# Designing a minibinder for a YbaB/EbfC family protein

The surface this binder covers is largely helical, a strip of hydrophobic side chains edged by charged and polar ones. It belongs to a YbaB/EbfC family nucleoid-associated protein from Chloroflexota.

Target sequence: MSRQKNKPNKLSKGAGGIKGKFKQIQQLKQMQEEMKKTRSALAKEVVTVVSSEGGVTIEITGDQRVENILISKEFFASVDAKSLEDVLVKSVNEAIEQSQSLAASRLEKLTSGLGLGLS

Starting binder, 91 residues: DLIEFLESLFEFLRKGGLSELALELKYYKNEFEDEDDEDDEEDLFVDFIHFLQKFFKYAIKNGGNPQEVFKFMSSFEKLMEEFIEALEKQQ

Computed backbone of the complex, before any changes:
Amino acid sequence: MSRQKNKPNKLSKGAGGIKGKFKQIQQLKQMQEEMKKTRSALAKEVVTVVSSEGGVTIEITGDQRVENILISKEFFASVDAKSLEDVLVKSVNEAIEQSQSLAASRLEKLTSGLGLGLS
Amino acid sequence: DLIEFLESLFEFLRKGGLSELALELKYYKNEFEDEDDEDDEEDLFVDFIHFLQKFFKYAIKNGGNPQEVFKFMSSFEKLMEEFIEALEKQQ
């Protein structure tokens, strides 16, 4: 789309003059900072999922990077490879779902916080 | 840059089968390209930010690749910085 209209110096409302522009600029800066904080936090936040029988633990970040898989020695000794594989598939899928829920919750908080910050 | 960002996001939505969000994105693209009314461009941008935040949440919940979503968030954060700088220079 190379034929867009020229955008002259009409990026702001004229209401209130300099004071109105300053408030809107501060509002936009606050929104940017909150988005940046949310994105950065999700990359570092870890969700822990434990299988129903307790033998497998998955640690996953809010951006779905698996940080750790722990298999207890007791559980490992009590199952064969097929049973372990089945529990792992279930546990990893649950970890992905919880990671997605965490990300959605943080984005919901961001949306709500921006609404409150705007007023 | 904003229009390029919107085109990239539209392709992402189209490939992901999120056609309802793609239509809402097309509305914002048309509004930003058509500035004849010009009286509420800042309010339009704030409304667009709210839409994008709902979009990121929805895309993550519906199986979108979170790494791609965060990449779009980062790109939009840069666009916000450019827009803020433009407003500051017009004081």

At the outset, the binder's third and fourth helices lie across the target's Ile25, Leu28, Met31, Met35, Leu42 and Leu107, with salt bridges to its Lys29 and Arg39. All structures here are computed rather than measured, so every effect on binding is a prediction.

## E81M

Q: Is the interaction with the target likely to be reinforced by E81M?

A: No, it is likely left as is. In the binder's fourth helix, methionine only grazes the target's Gln32, as glutamate did. The pose shifts and binder Glu77 loses its backbone hydrogen bond to Gln32, at no evident cost.

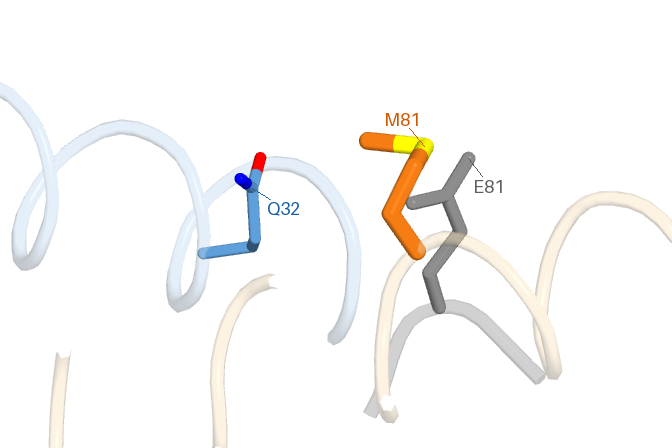
E81M near Gln32, with the old side chain gray, the new one orange and target residues blue. Each close-up shows one of several predicted models, with close polar atoms joined by dashes; only those that persist from model to model count as bonds in the text.

## F76L

Q: Does F76L damage the interface?

A: No, binding likely holds. Leucine in the fourth helix rests on the target's Met35 just as phenylalanine did, suggesting that the ring is dispensable. In the shifted pose, binder Phe45 also meets target Gln24.

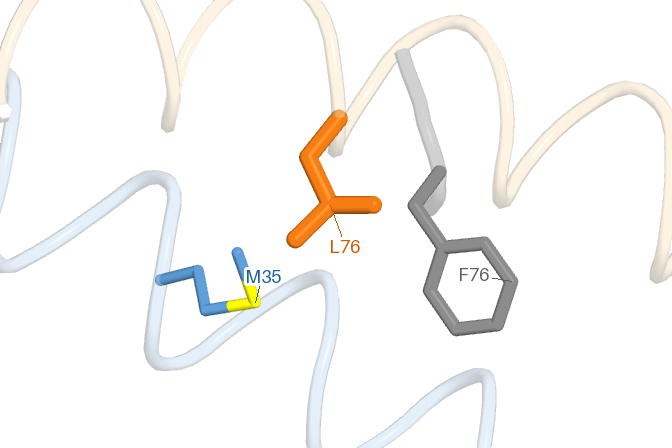
F76L beside target Met35, with the old binder laid onto the new pose.

## Q91M

Q: Could you say whether Q91M is a favourable change?

A: It is predicted to be neutral. The binder's terminal glutamine only brushes the target's Lys21 and Ile25, whereas methionine settles against Phe22 and Ile25. The pose shifts, and binder Ile84 replaces Met80 against target Gln32. The added hydrophobic contact brings no clear gain, so we keep the starting design.

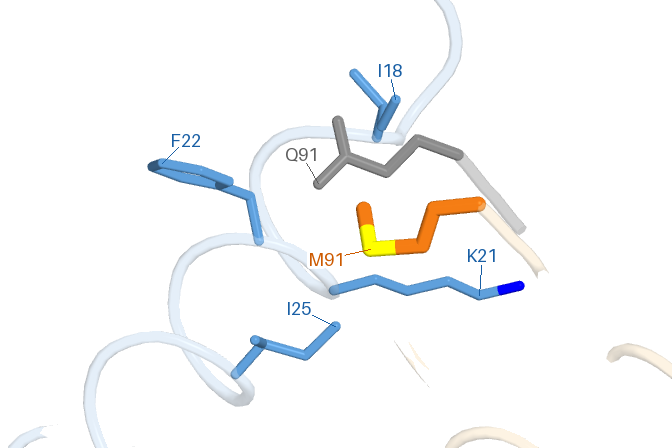
Q91M with target Ile18, Lys21, Phe22 and Ile25.

## Q53I

Q: Does Q53I bring about stronger binding than the best design so far?

A: Yes, stronger binding is predicted. Glutamine in the third helix hardly reaches the target's Leu114, while isoleucine lies against Leu110, plausibly a better match for this leucine-rich surface. As the pose shifts, binder Asp43 gains a hydrogen bond to target Gln24, and binder Glu77 loses one to the backbone of target Lys36. We carry Q53I forward.

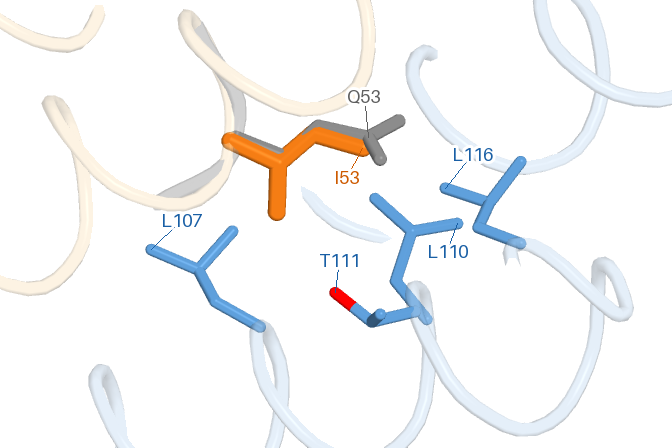
Q53I with target Leu107, Leu110, Thr111 and Leu116, the old binder laid onto the new pose.

## E81P

Q: Is the interaction likely to be reinforced by E81P?

A: No, it is likely undermined. Glutamate only skims the target's Gln32 and Lys36, yet with proline the model cannot place the binder reliably. Since methionine is tolerated here, the probable cause is proline's disruption of the helical backbone.

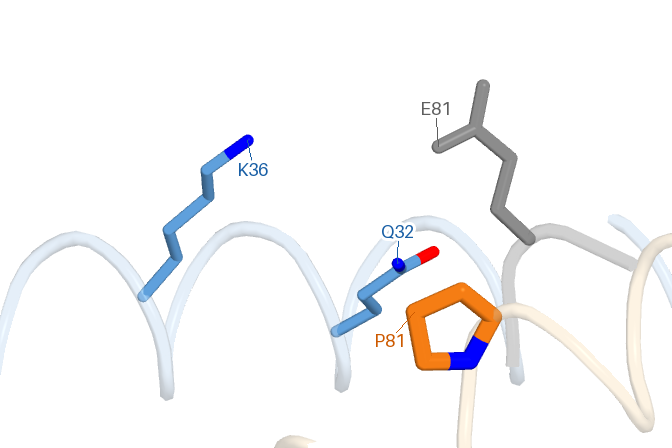
E81P near target Gln32 and Lys36.

## H50K

Q: Can you tell me whether H50K harms the interface?

A: No, binding likely holds. Histidine in the third helix leans on the target's Leu116, while lysine makes only glancing contact with Leu118. The histidine's contact apparently contributes little.

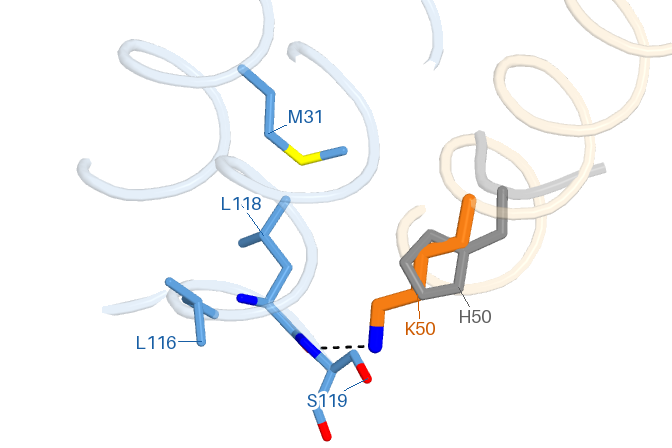
H50K with target Met31, Leu116, Leu118 and Ser119.

## I84E

Q: Is I84E a favourable change for binding?

A: No, it is predicted to be highly unfavourable. Isoleucine in the fourth helix sits against the target's Leu28 and Lys29, and glutamate leaves no trustworthy pose. A nearby lysine might seem to invite an acid, but the cost of pressing a charge against Leu28 probably dominates.

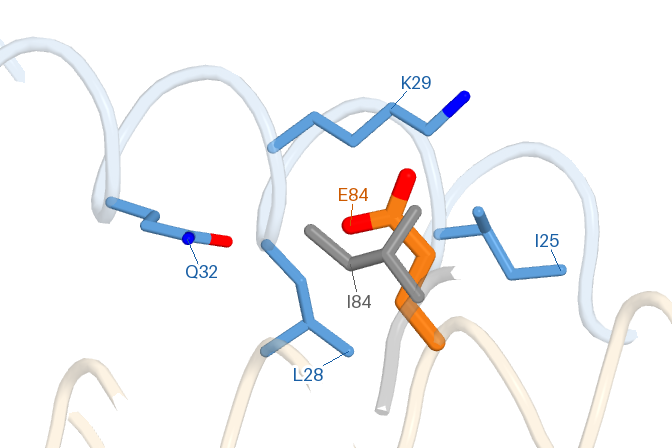
I84E with target Ile25, Leu28, Lys29 and Gln32.

## M73L

Q: Does M73L give stronger binding than the best design so far?

A: No, predicted binding weakens. Methionine reaches from the fourth helix to the target's Leu107, whereas leucine meets Met35. Binder Phe45 and His50 gain contacts with target Leu28 and Leu118, without making up the difference. Methionine's longer, flexible chain may simply fit this space better.

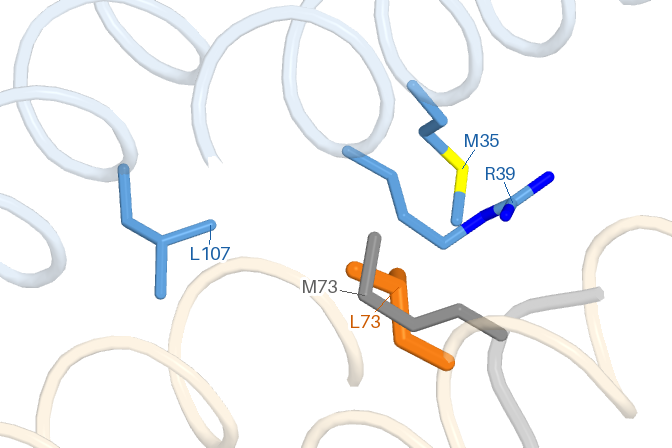
M73L with target Met35, Arg39 and Leu107.

## I60L

Q: Is I60L likely to reinforce the interaction?

A: No, it likely stays as it is. Isoleucine in the third helix rests on the target's Ala103 and Leu107, while leucine only brushes these and Gln100. A close fit seems unnecessary here.

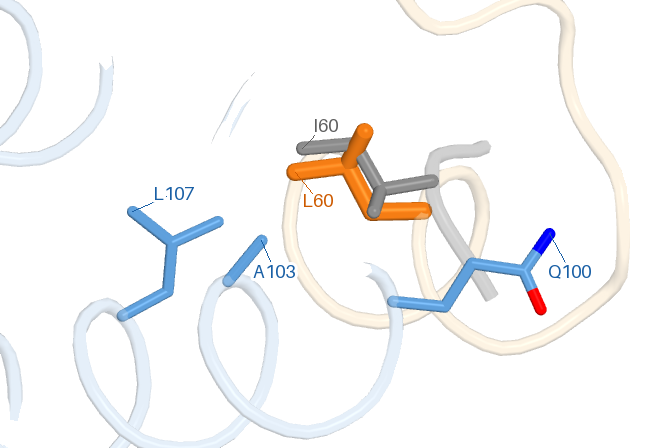
I60L with target Gln100, Ala103 and Leu107.

## E77W

Q: Would you say that E77W damages the interface?

A: Yes, binding likely suffers. Binder Glu77, in the fourth helix, forms a salt bridge with the target's Arg39, makes a backbone hydrogen bond to Gln32 and lies against Met35 and Lys36. With tryptophan, the binder's placement becomes uncertain. Losing the charge pair is a plausible cause, and bulk may add to it.

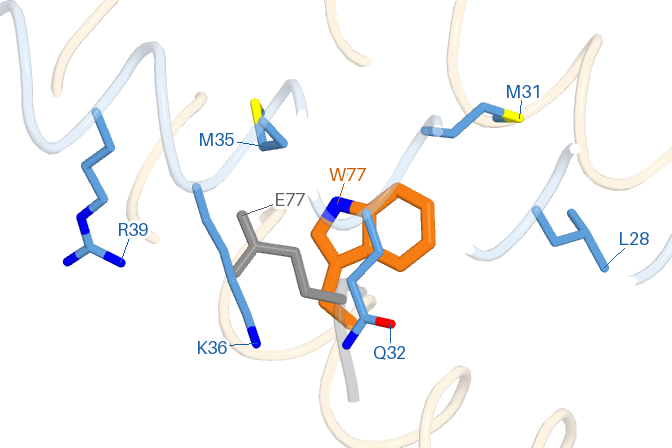
E77W with target residues including Gln32, Met35, Lys36 and Arg39.

## D47V

Q: Could you say whether D47V favours binding?

A: No, it is predicted to be unfavourable. Asp47, in the binder's third helix, has no consistent contact with the target, yet valine leaves the pose in doubt. The contacts do not explain this, though valine's poor fit to helices could matter.

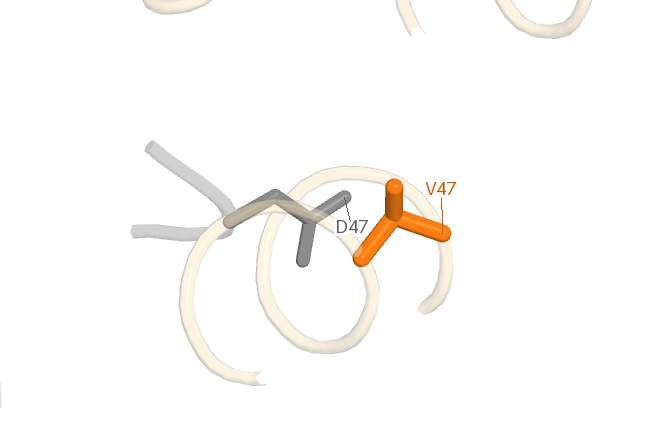
D47V, with no target residue close enough to be drawn.

## F70E

Q: Does F70E bring about stronger binding?

A: No, binding is expected to weaken. Phenylalanine in the fourth helix covers the target's Leu42 and Asp63, and glutamate yields no dependable pose. An acid probably suits neither neighbour, since one is hydrophobic and the other is also negative.

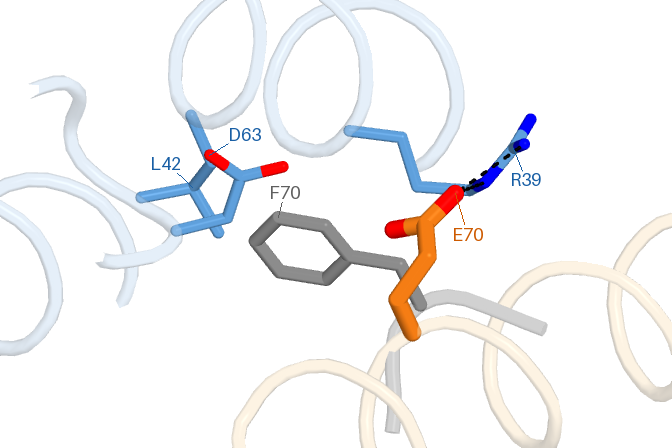
F70E with target Arg39, Leu42 and Asp63.

## Q91I

Q: Is the interaction likely to be reinforced by Q91I?

A: Yes, it is likely reinforced, and greatly. Where the terminal glutamine grazes the target's Ile25, isoleucine nestles against both Phe22 and Ile25. Methionine reached the same pair without benefit, so contacts alone do not explain the gain. Isoleucine's branched, less flexible shape may matter, as may Q53I, which the methionine candidate lacked. We carry Q91I forward alongside Q53I.

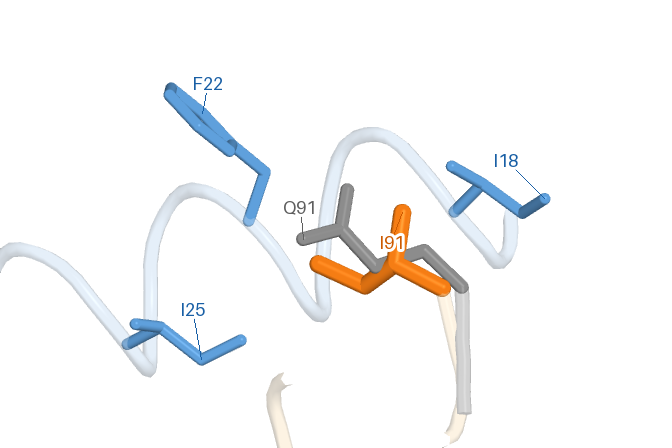
Q91I with target Ile18, Phe22 and Ile25.

## E81Q

Q: Does E81Q harm the interface?

A: No, binding likely holds. Glutamine turns light contact with the target's Gln32 and Lys36 into a hydrogen bond with Gln32. Such a bond at the rim may be worth little more than the bonds to water it replaces.

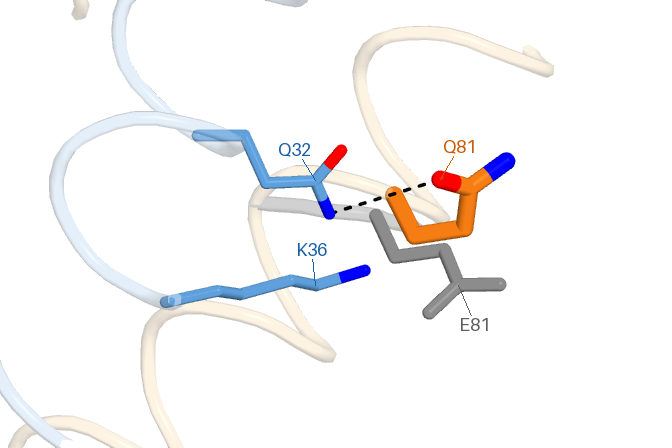
E81Q near target Gln32 and Lys36.

## F70L

Q: Would you call F70L a favourable change?

A: Yes, it is predicted to be favourable. Leucine keeps phenylalanine's contacts with the target's Leu42 and Asp63 and adds Arg39 and Ala43. Binder Phe56 and Met73 gain contacts with target Leu107 and Thr38, while binder Lys61 leaves target Ala104. Taken with F70E, this suggests a site that prefers a compact hydrophobic side chain. F70L joins the best design so far.

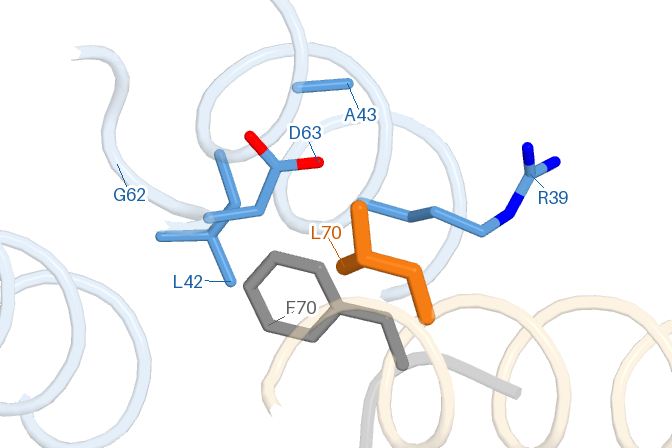
F70L with target Arg39, Leu42, Ala43, Gly62 and Asp63.

## E77K

Q: Does E77K bring about stronger binding than the best design so far?

A: No, predicted binding weakens sharply. Lysine keeps the backbone hydrogen bond to the target's Gln32 and the contact with Met35, but loses Lys36 and the Arg39 salt bridge. The pose shifts, with binder Ile53 sliding from target Leu110 to Leu114 and binder Phe56 leaving target Leu107. New contacts from binder Lys57 and Ile60 do not compensate. Like E77W, this points to a need for negative charge, and lysine probably adds repulsion.

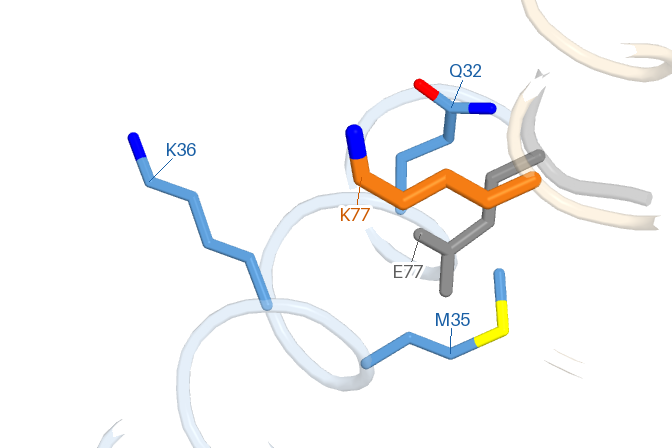
E77K with target Gln32, Met35 and Lys36, the old binder laid onto the new pose.

## What this target wants

The best design overall carries Q53I+F70L+Q91I. It is predicted to bind far better than the start, with a confidently modelled interface.

Final binder: DLIEFLESLFEFLRKGGLSELALELKYYKNEFEDEDDEDDEEDLFVDFIHFLIKFFKYAIKNGGNPQEVLKFMSSFEKLMEEFIEALEKQI

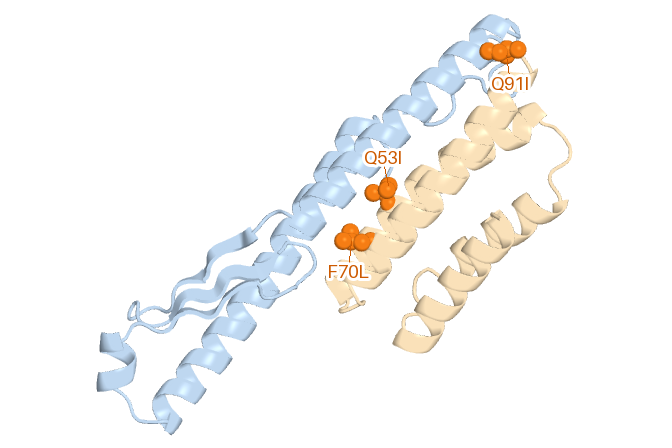
The final complex, with the target pale blue, the binder pale orange and side chains that differ from the start as orange spheres.

The predictions favor hydrophobic side chains along the target's nonpolar strip. Binder Ile91 reaches target Ile25, Ile84 covers Leu28, Leu70 meets Leu42, and Ile53 rests on Leu110. Binder Met80, Phe83 and Leu87 also line this strip, though no candidate tests them. Shape appears to count too, with leucine preferred over phenylalanine at binder position 70 and methionine over leucine at 73.

Among polar contacts, the predictions favor keeping binder Glu77 opposite target Arg39. The modelled salt bridges to the target's Lys13, Lys21, Lys29 and Glu108 remain untested. Binder positions 50, 60, 76 and 81 each tolerate some substitution without gaining from it.

The edits to avoid, by these predictions, are an acid at binder position 70 or 84, lysine or tryptophan at 77, proline at 81, and valine at 47, even though that last position makes no lasting contact with the target.